# Editing a nanobody against an acylphosphatase

The target was an acylphosphatase from Candidatus Cloacimonadota, possibly one domain of a longer protein. The binder was a 117-residue nanobody (VHH).

Target sequence: MRTLHIIATGIVQGVCFRYFTSYNARQFGIHGYVKNLSNGDVEIIAQGETQNLQPFLEKLKLGPPAARIDDIKIEEDPEQIEYDSFEITY

Starting nanobody: EVQLVESGGGLVQTGGSLRLSCTASGSISIFNDMGWYRQVPGTQYELVAGIIDYEHIVYEDSVKGRFTISRDNAKNTLYLQMNSLKPEDTGMYYCAGLSYASGEKSWGQGTQVTVSS

Predicted structure:
């Protein structure tokens, strides 16, 4: 069980990215959240087993059709919060 | 390099209907995700409706109940049925697709929709 803190930068808001992220998280059994940040970035918390996180991250790097992903920053999240679902938050 | 071409835009009065079509130069089935996006000049693109992984449909809140997205792989076409049109629906409408296998992203040149009051 790992928790990743992810920041996606580029053309990532208003382009289906949160829906894309939420759908793929549920398909791979990933818990956490995705939200738009005021600076135009998207923040994602992704919690799951390494074997499930890897394919989820590969999908994020593609992004939905209208997204342009300039950078994805991934760090281990030191918080010990347990998530039981994946939510789009605001 | 599959190319997408939109058609079906035009001028319509408030309350009217339009059906947009998006036809591919190759097989549309290579695209796992497809969607319709719109832009008013000077603004950011916004999602109108999308299909994720061939089957999961999403709509922007402002179009729910008025617009219907559909895809017909046999006819090689993505559709957007737009009913009860409002002046705020005016914009350039784009079809876009993503292939998971290749990472290919394709967009069309757009089709103009103008809704008069």

Numbering runs sequentially along each chain and follows no antibody scheme. The site combined helical target residues (Y19, F20, Y23, N24, K59, L62) with loops around G14 and P65. The nanobody's framework met target G14, V15 and C16, its CDR2 lay along Y19 and Y23, and its CDR1 and CDR3 reached F20 and P65.

All structures and effects were computed, with none measured in an experiment. Each mutant was compared with the parent, meaning the best design up to that point.

## 1. Position 105

Changing K to G at position 105, in CDR3, was predicted to impair binding severely. The lysine had hydrogen-bonded to the backbone of target L62, P64 and A67 and rested against P65. The mutant could not be placed reliably on the target. Lysine's ammonium group suits exposed backbone carbonyls, so glycine probably removed an anchor.

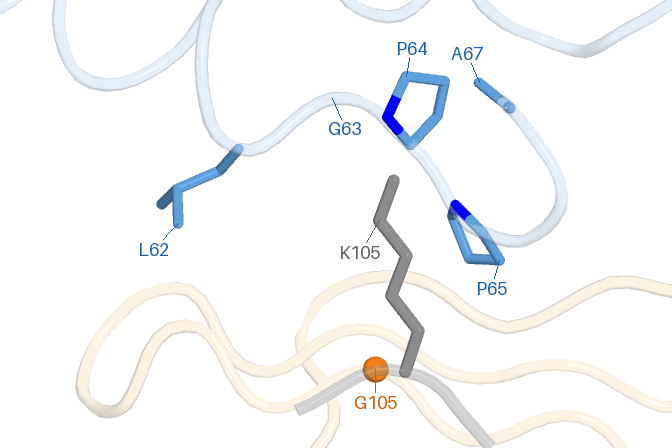
K to G at position 105 near target L62, P64, P65 and A67, with the old side chain gray, the new one orange and target residues blue. Each close-up shows one of several predicted models, with close polar atoms joined by dashes; the text counts only contacts that most of the models share.

## 2. Position 33

With D to F at position 33, in CDR1, the modelled interface improved. Aspartate had touched target F20 and P65, whereas phenylalanine met C16 and P65. These nonpolar neighbours probably suited a ring better than a charge. The binder's Y37 also gained contact with target P65, its Y100 with F20, and its Q44 hydrogen-bonded to the Q13 backbone. This mutant became the parent.

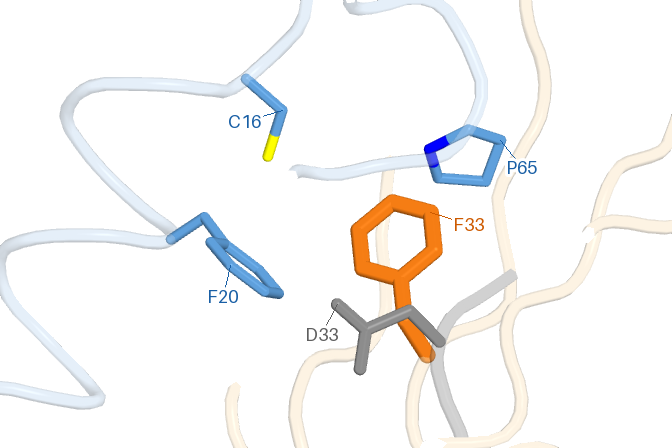
D to F at position 33, with target C16, F20 and P65.

## 3. Positions 30 and 33

Computed binding went down with I to S at position 30 and F to N at position 33. Neither residue at 30 touched the target steadily. Asparagine traded target C16 for F20, the binder's Y37 and A96 left P65, and its Q44 lost the hydrogen bond. That suggested the missing ring mattered, although the edits were not separated.

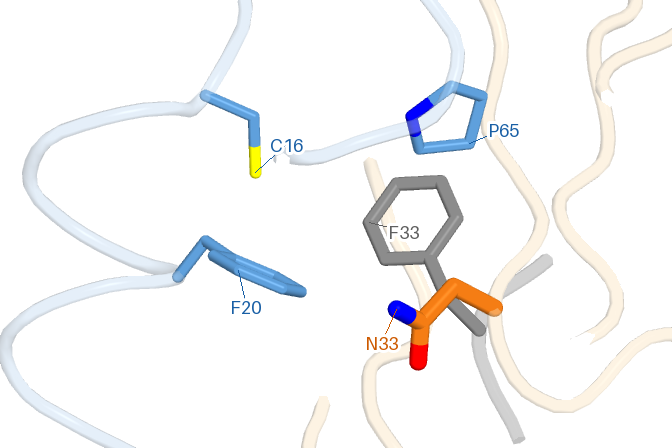
F to N at position 33, with target C16, F20 and P65.

## 4. Positions 33, 100 and 105

This mutant combined F to V at position 33, Y to W at position 100 and K to R at position 105, and was far less likely to bind, by the model. No dependable arrangement emerged. Arginine kept the charge at 105 but changed its hydrogen-bonding geometry, while both other edits reshaped contacts around target F20 and P65. The parent stayed.

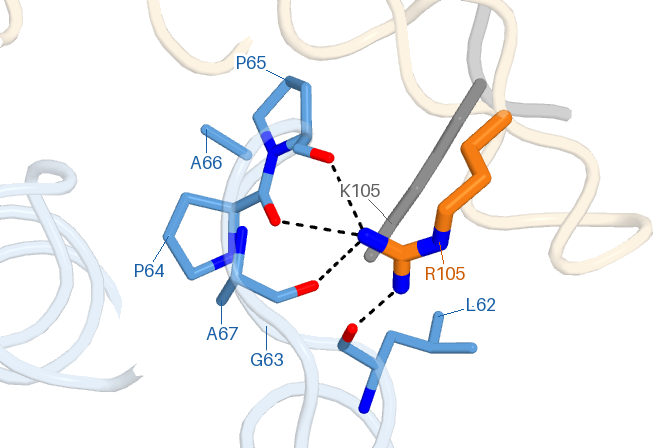
K to R at position 105, beside the target loop from L62 to A67.

## 5. Positions 53, 100 and 105

The modelled interface deteriorated sharply with D to S at position 53, Y to F at position 100 and K to H at position 105. The old residues had touched target Y23, F20 and K59, and the P65 loop, respectively, but the mutant's position was uncertain. Histidine, shorter than lysine and usually neutral, may have missed the loop's backbone.

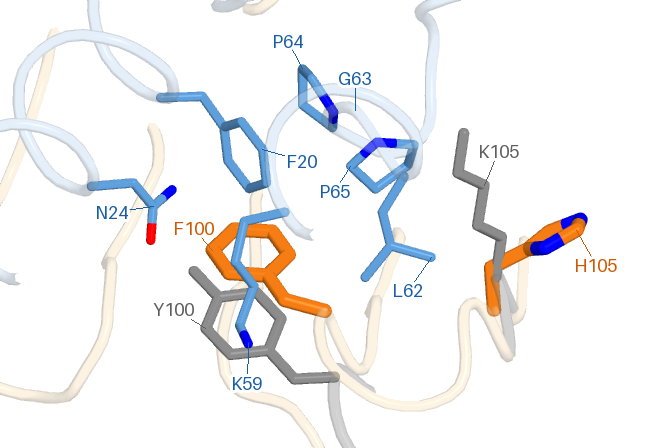
Y to F at position 100 and K to H at position 105, laid onto the parent's pose near target F20, K59 and P65.

## 6. Positions 53, 57 and 103

Together, D to G at position 53, I to V at position 57 and G to K at position 103 were predicted to improve binding. In CDR2, glycine only grazed target Y23, which aspartate had leaned on, and position 57 still made no steady contact. In CDR3, lysine rested against target L62, and the binder's Y100 gained a hydrogen bond to N24. Removing a charge beside a ring or adding contact could each have helped. All three edits were carried forward.

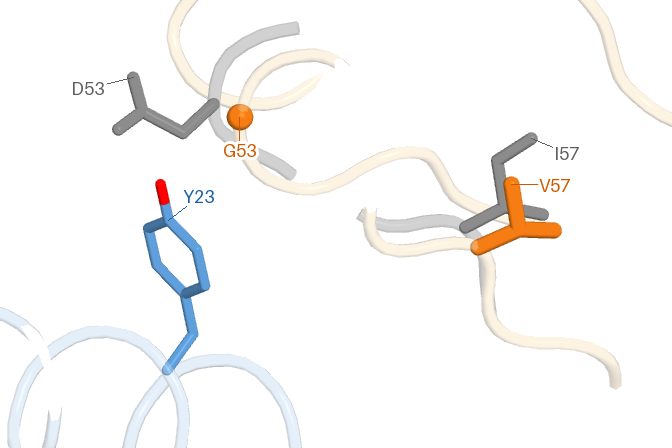
D to G at position 53 and I to V at position 57, with target Y23.

## 7. Positions 53, 100 and 105

Computed binding fell steeply with G to L at position 53, Y to V at position 100 and K to R at position 105. The model found no convincing complex. Valine lacks the reach and hydroxyl of tyrosine, which had contacted target F20, K59 and N24, but either accompanying edit could also have been responsible.

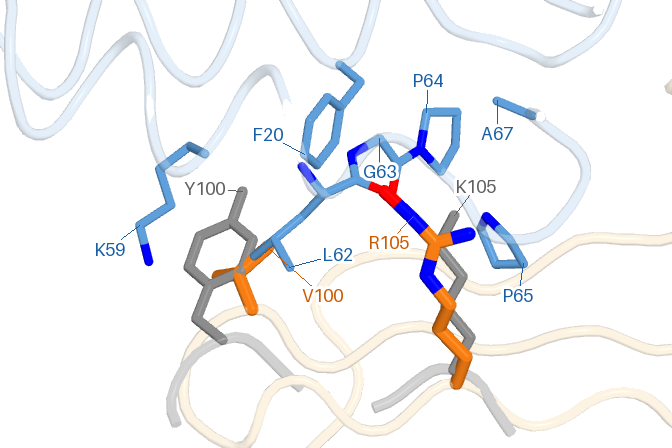
K to R at position 105 and Y to V at position 100, with target F20, K59 and P65.

## 8. Position 100

On its own, Y to R at position 100 made the modelled interface deteriorate greatly. Arginine lost the contact with target F20 and the hydrogen bond to N24, and only brushed K59. The binder's L98 and K105 gained contact with L62, while its Y37 left P65. A positive charge was probably a poor substitute for a ring between the target's phenylalanine and lysine.

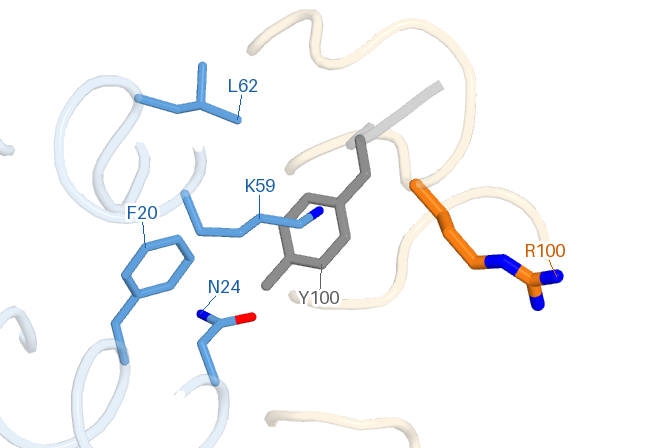
Y to R at position 100, with target F20, N24, K59 and L62.

## 9. Positions 33, 53 and 103

The combination of F to N at position 33, G to D at position 53 and K to G at position 103 was predicted to impair binding heavily. Asparagine again swapped target C16 for F20, aspartate returned to Y23, and glycine nearly lost L62. The binder's Y37 left P65, and its Q44 let go of I11 and Q13. Much of the earlier gain had apparently been undone.

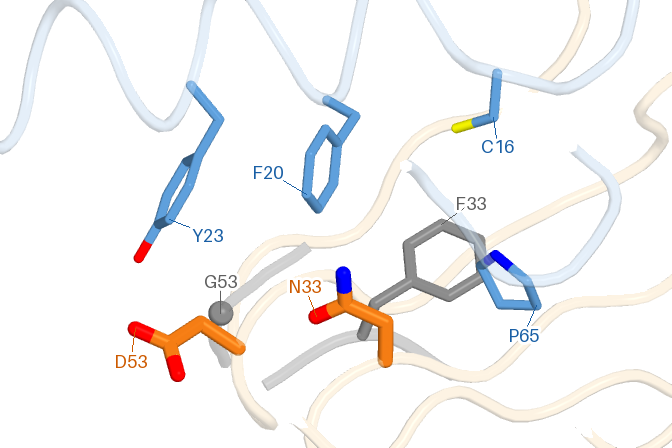
F to N at position 33 and G to D at position 53, with target C16, F20, Y23 and P65.

## 10. Positions 98, 100 and 105

With L to E at position 98, Y to W at position 100 and K to G at position 105, the nanobody was much less likely to bind, by the model. It had no trustworthy placement. Glutamate put a charge where leucine had met the nonpolar target F20 and P65, and glycine at 105 had already been very costly alone.

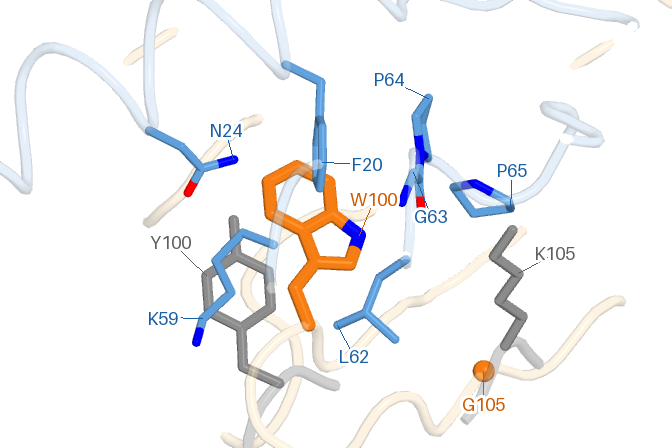
Y to W at position 100 and K to G at position 105, overlaid on the parent's pose near target F20, N24 and P65.

## 11. Positions 33, 52 and 53

Changing F to Y at position 33, I to V at position 52 and G to V at position 53 sent computed binding far down. The complex could not be modelled with confidence. Tyrosine added a hydroxyl where the ring had met target C16 and P65, and the valines reshaped CDR2 beside Y19 and Y23. Any of these might have spoiled the fit.

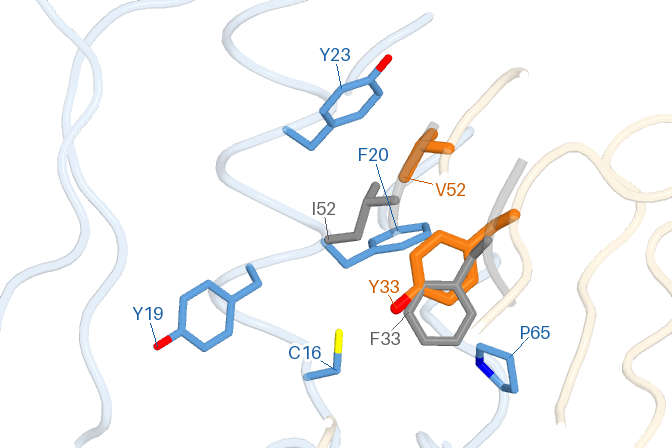
F to Y at position 33 and I to V at position 52, with target C16, Y19, Y23 and P65.

## 12. Position 58

The single edit V to S at position 58, in CDR2, was predicted to impair binding greatly. Serine still touched target Y19, and the binder's F33 gained contact with P64, so the contacts did not explain the drop. Possibly a small polar side chain covered the tyrosine ring less well than valine.

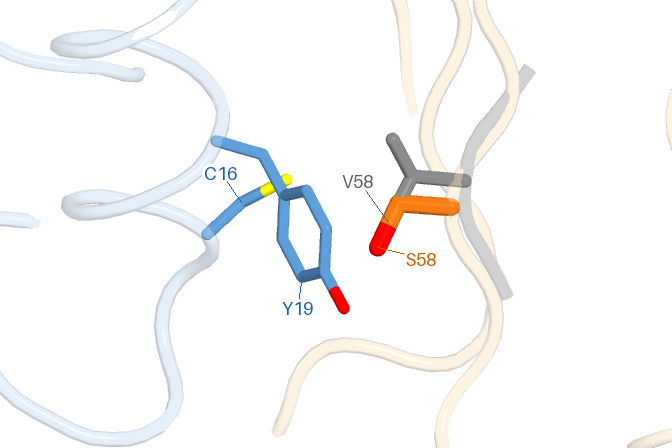
V to S at position 58, with target C16 and Y19.

## 13. Position 33

The modelled interface deteriorated badly with F to W at position 33. Tryptophan kept target C16 and P65 and added Y19 and F20. However, the binder's Y37 lost its contact and hydrogen bond with V15, and its L47 lost a backbone hydrogen bond with G14. The larger ring seemed to gain local contact by pushing the framework off that loop.

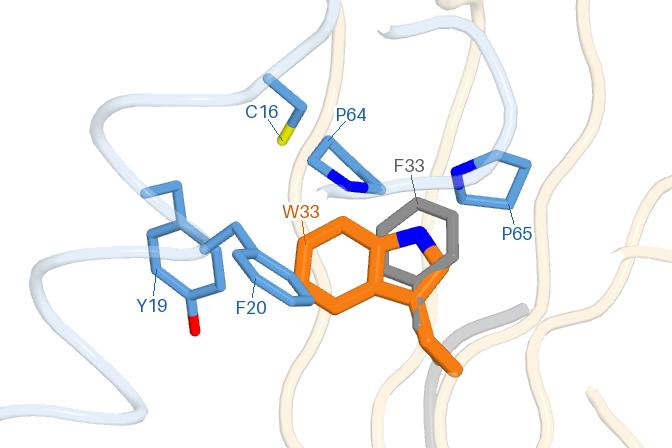
F to W at position 33, with target C16, Y19, F20 and P65.

## 14. Positions 30 and 97

Computed binding went up with I to S at position 30 and G to F at position 97. Position 30 still had no steady target contact, and phenylalanine, like glycine, only skimmed P65. Elsewhere, the binder's L47 gained target Y19, and its L98 and K105 met L62 as K103 left it. The benefit may have been indirect, perhaps through loop shape, and neither edit could be credited alone. This mutant became the parent.

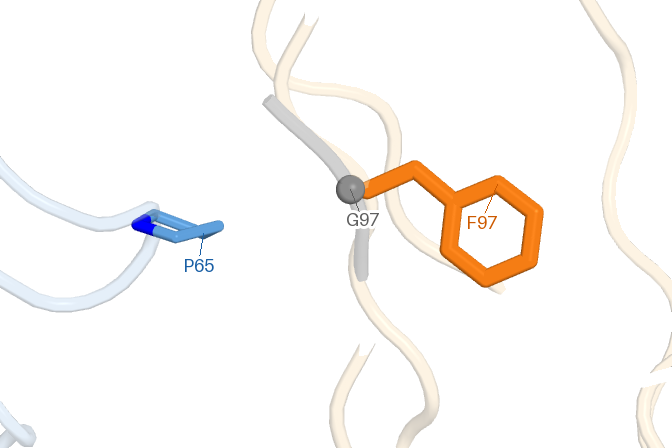
G to F at position 97, with target P65.

## 15. Positions 33, 52 and 98

A mutant with F to L at position 33, I to V at position 52 and L to T at position 98 was far less likely to bind, by the model. Leucine traded target C16 for P64, valine lost Y19, and threonine kept L62 but lost F20 and P65. The binder's Y37, L47 and H56 also shed contacts. The smaller side chains probably left the interface underfilled.

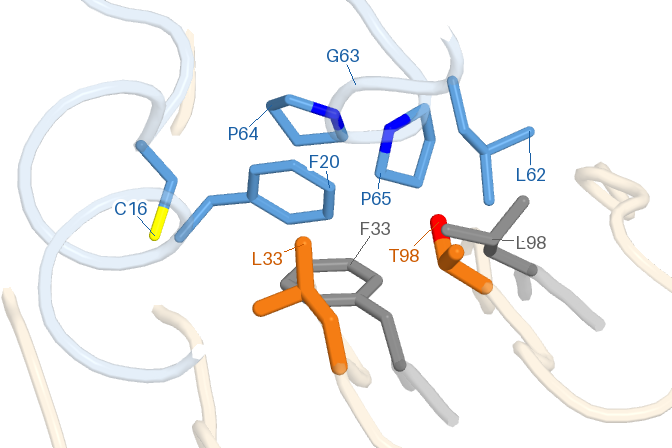
L to T at position 98 and F to L at position 33, with target C16, F20, L62 and P65.

## 16. Positions 33, 53 and 100

Making F to W at position 33, G to E at position 53 and Y to L at position 100 was predicted to impair binding drastically. No credible complex was found. Tryptophan had already been costly alone, glutamate restored a charge near target Y23, and leucine's side chain could not hydrogen-bond to N24.

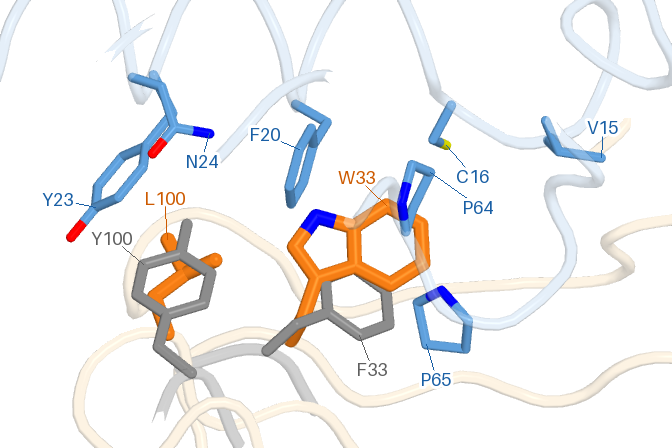
Y to L at position 100 and F to W at position 33, with target C16, F20, N24 and P65.

## 17. Positions 33, 53 and 105

Computed binding dropped a long way with F to M at position 33, G to L at position 53 and K to Y at position 105. The nanobody's placement was unresolved. Tyrosine probably could not reproduce lysine's bonds to the target backbone, though losing the ring at 33 or adding bulk near Y23 may also have counted.

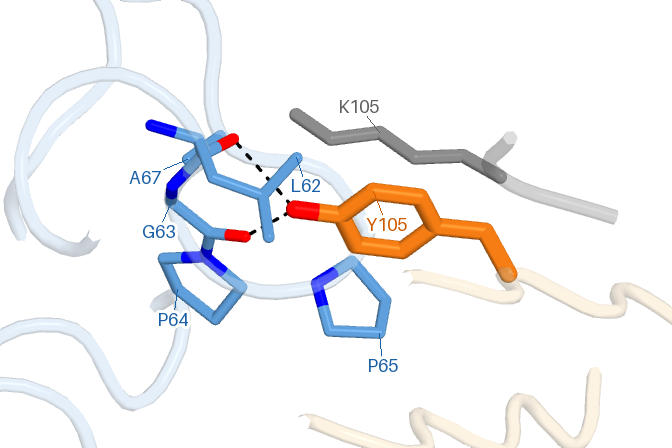
K to Y at position 105, with target L62, P64, P65 and A67.

## 18. Positions 52, 100 and 105

With I to N at position 52, Y to W at position 100 and K to R at position 105, the modelled interface deteriorated severely. Again there was no reliable structure to read. Asparagine put a polar group where isoleucine had met target Y19 and Y23, and the other edits altered two hydrogen-bonding CDR3 residues. The parent stayed.

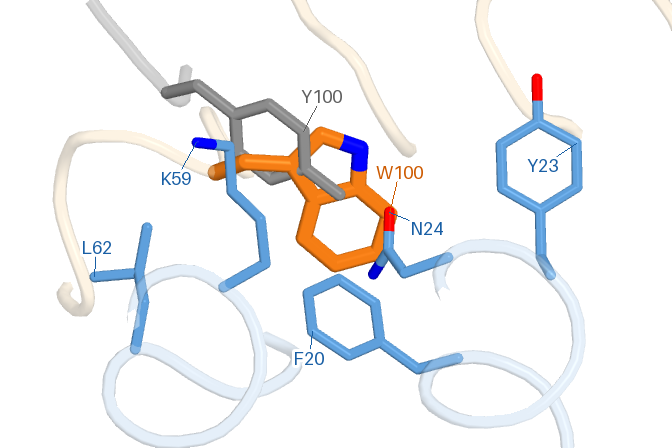
Y to W at position 100, laid onto the parent's pose near target F20, N24, K59 and L62.

## What the predictions favor

Mutant 14 was the best design, with a confidently modelled interface and far better predicted binding than the start. It carried I to S at position 30, D to F at position 33, D to G at position 53, I to V at position 57, G to F at position 97 and G to K at position 103.

Final nanobody: EVQLVESGGGLVQTGGSLRLSCTASGSISSFNFMGWYRQVPGTQYELVAGIIGYEHVVYEDSVKGRFTISRDNAKNTLYLQMNSLKPEDTGMYYCAFLSYASKEKSWGQGTQVTVSS

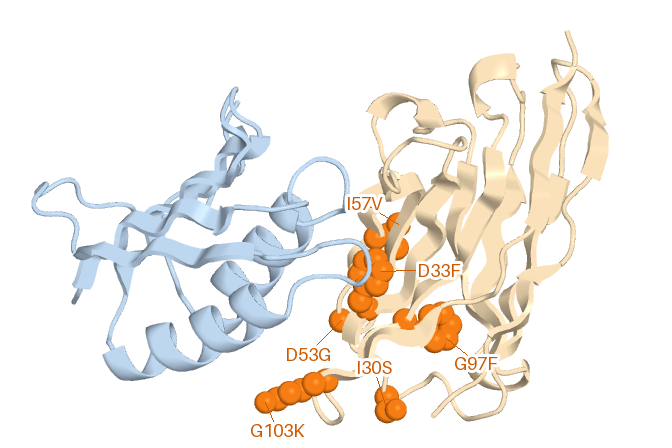
The final complex, with the target pale blue, the nanobody pale orange and side chains that differ from the start as orange spheres.

The predictions favored nonpolar cover for this site, held by well-placed hydrogen bonds. Single edits gave the clearest evidence: lysine at binder position 105 for the backbone of target L62, P64 and A67; tyrosine at 100 for F20, K59 and N24; phenylalanine at 33 for C16 and P65; and valine at 58 for Y19.

Combined edits suggested, less firmly, keeping the binder's I52 against target Y19 and Y23, its L98 against F20, L62 and P65, and glycine at 53. Its framework residues Y37, Q44 and L47 were never edited, but hydrogen-bonded to the target backbone from Q13 to V15.

By these predictions, a binder should avoid losing the lysine at 105, a positive charge at 100, small polar residues against the target's rings, and a side chain at 33 bulky enough to disturb the framework's hold.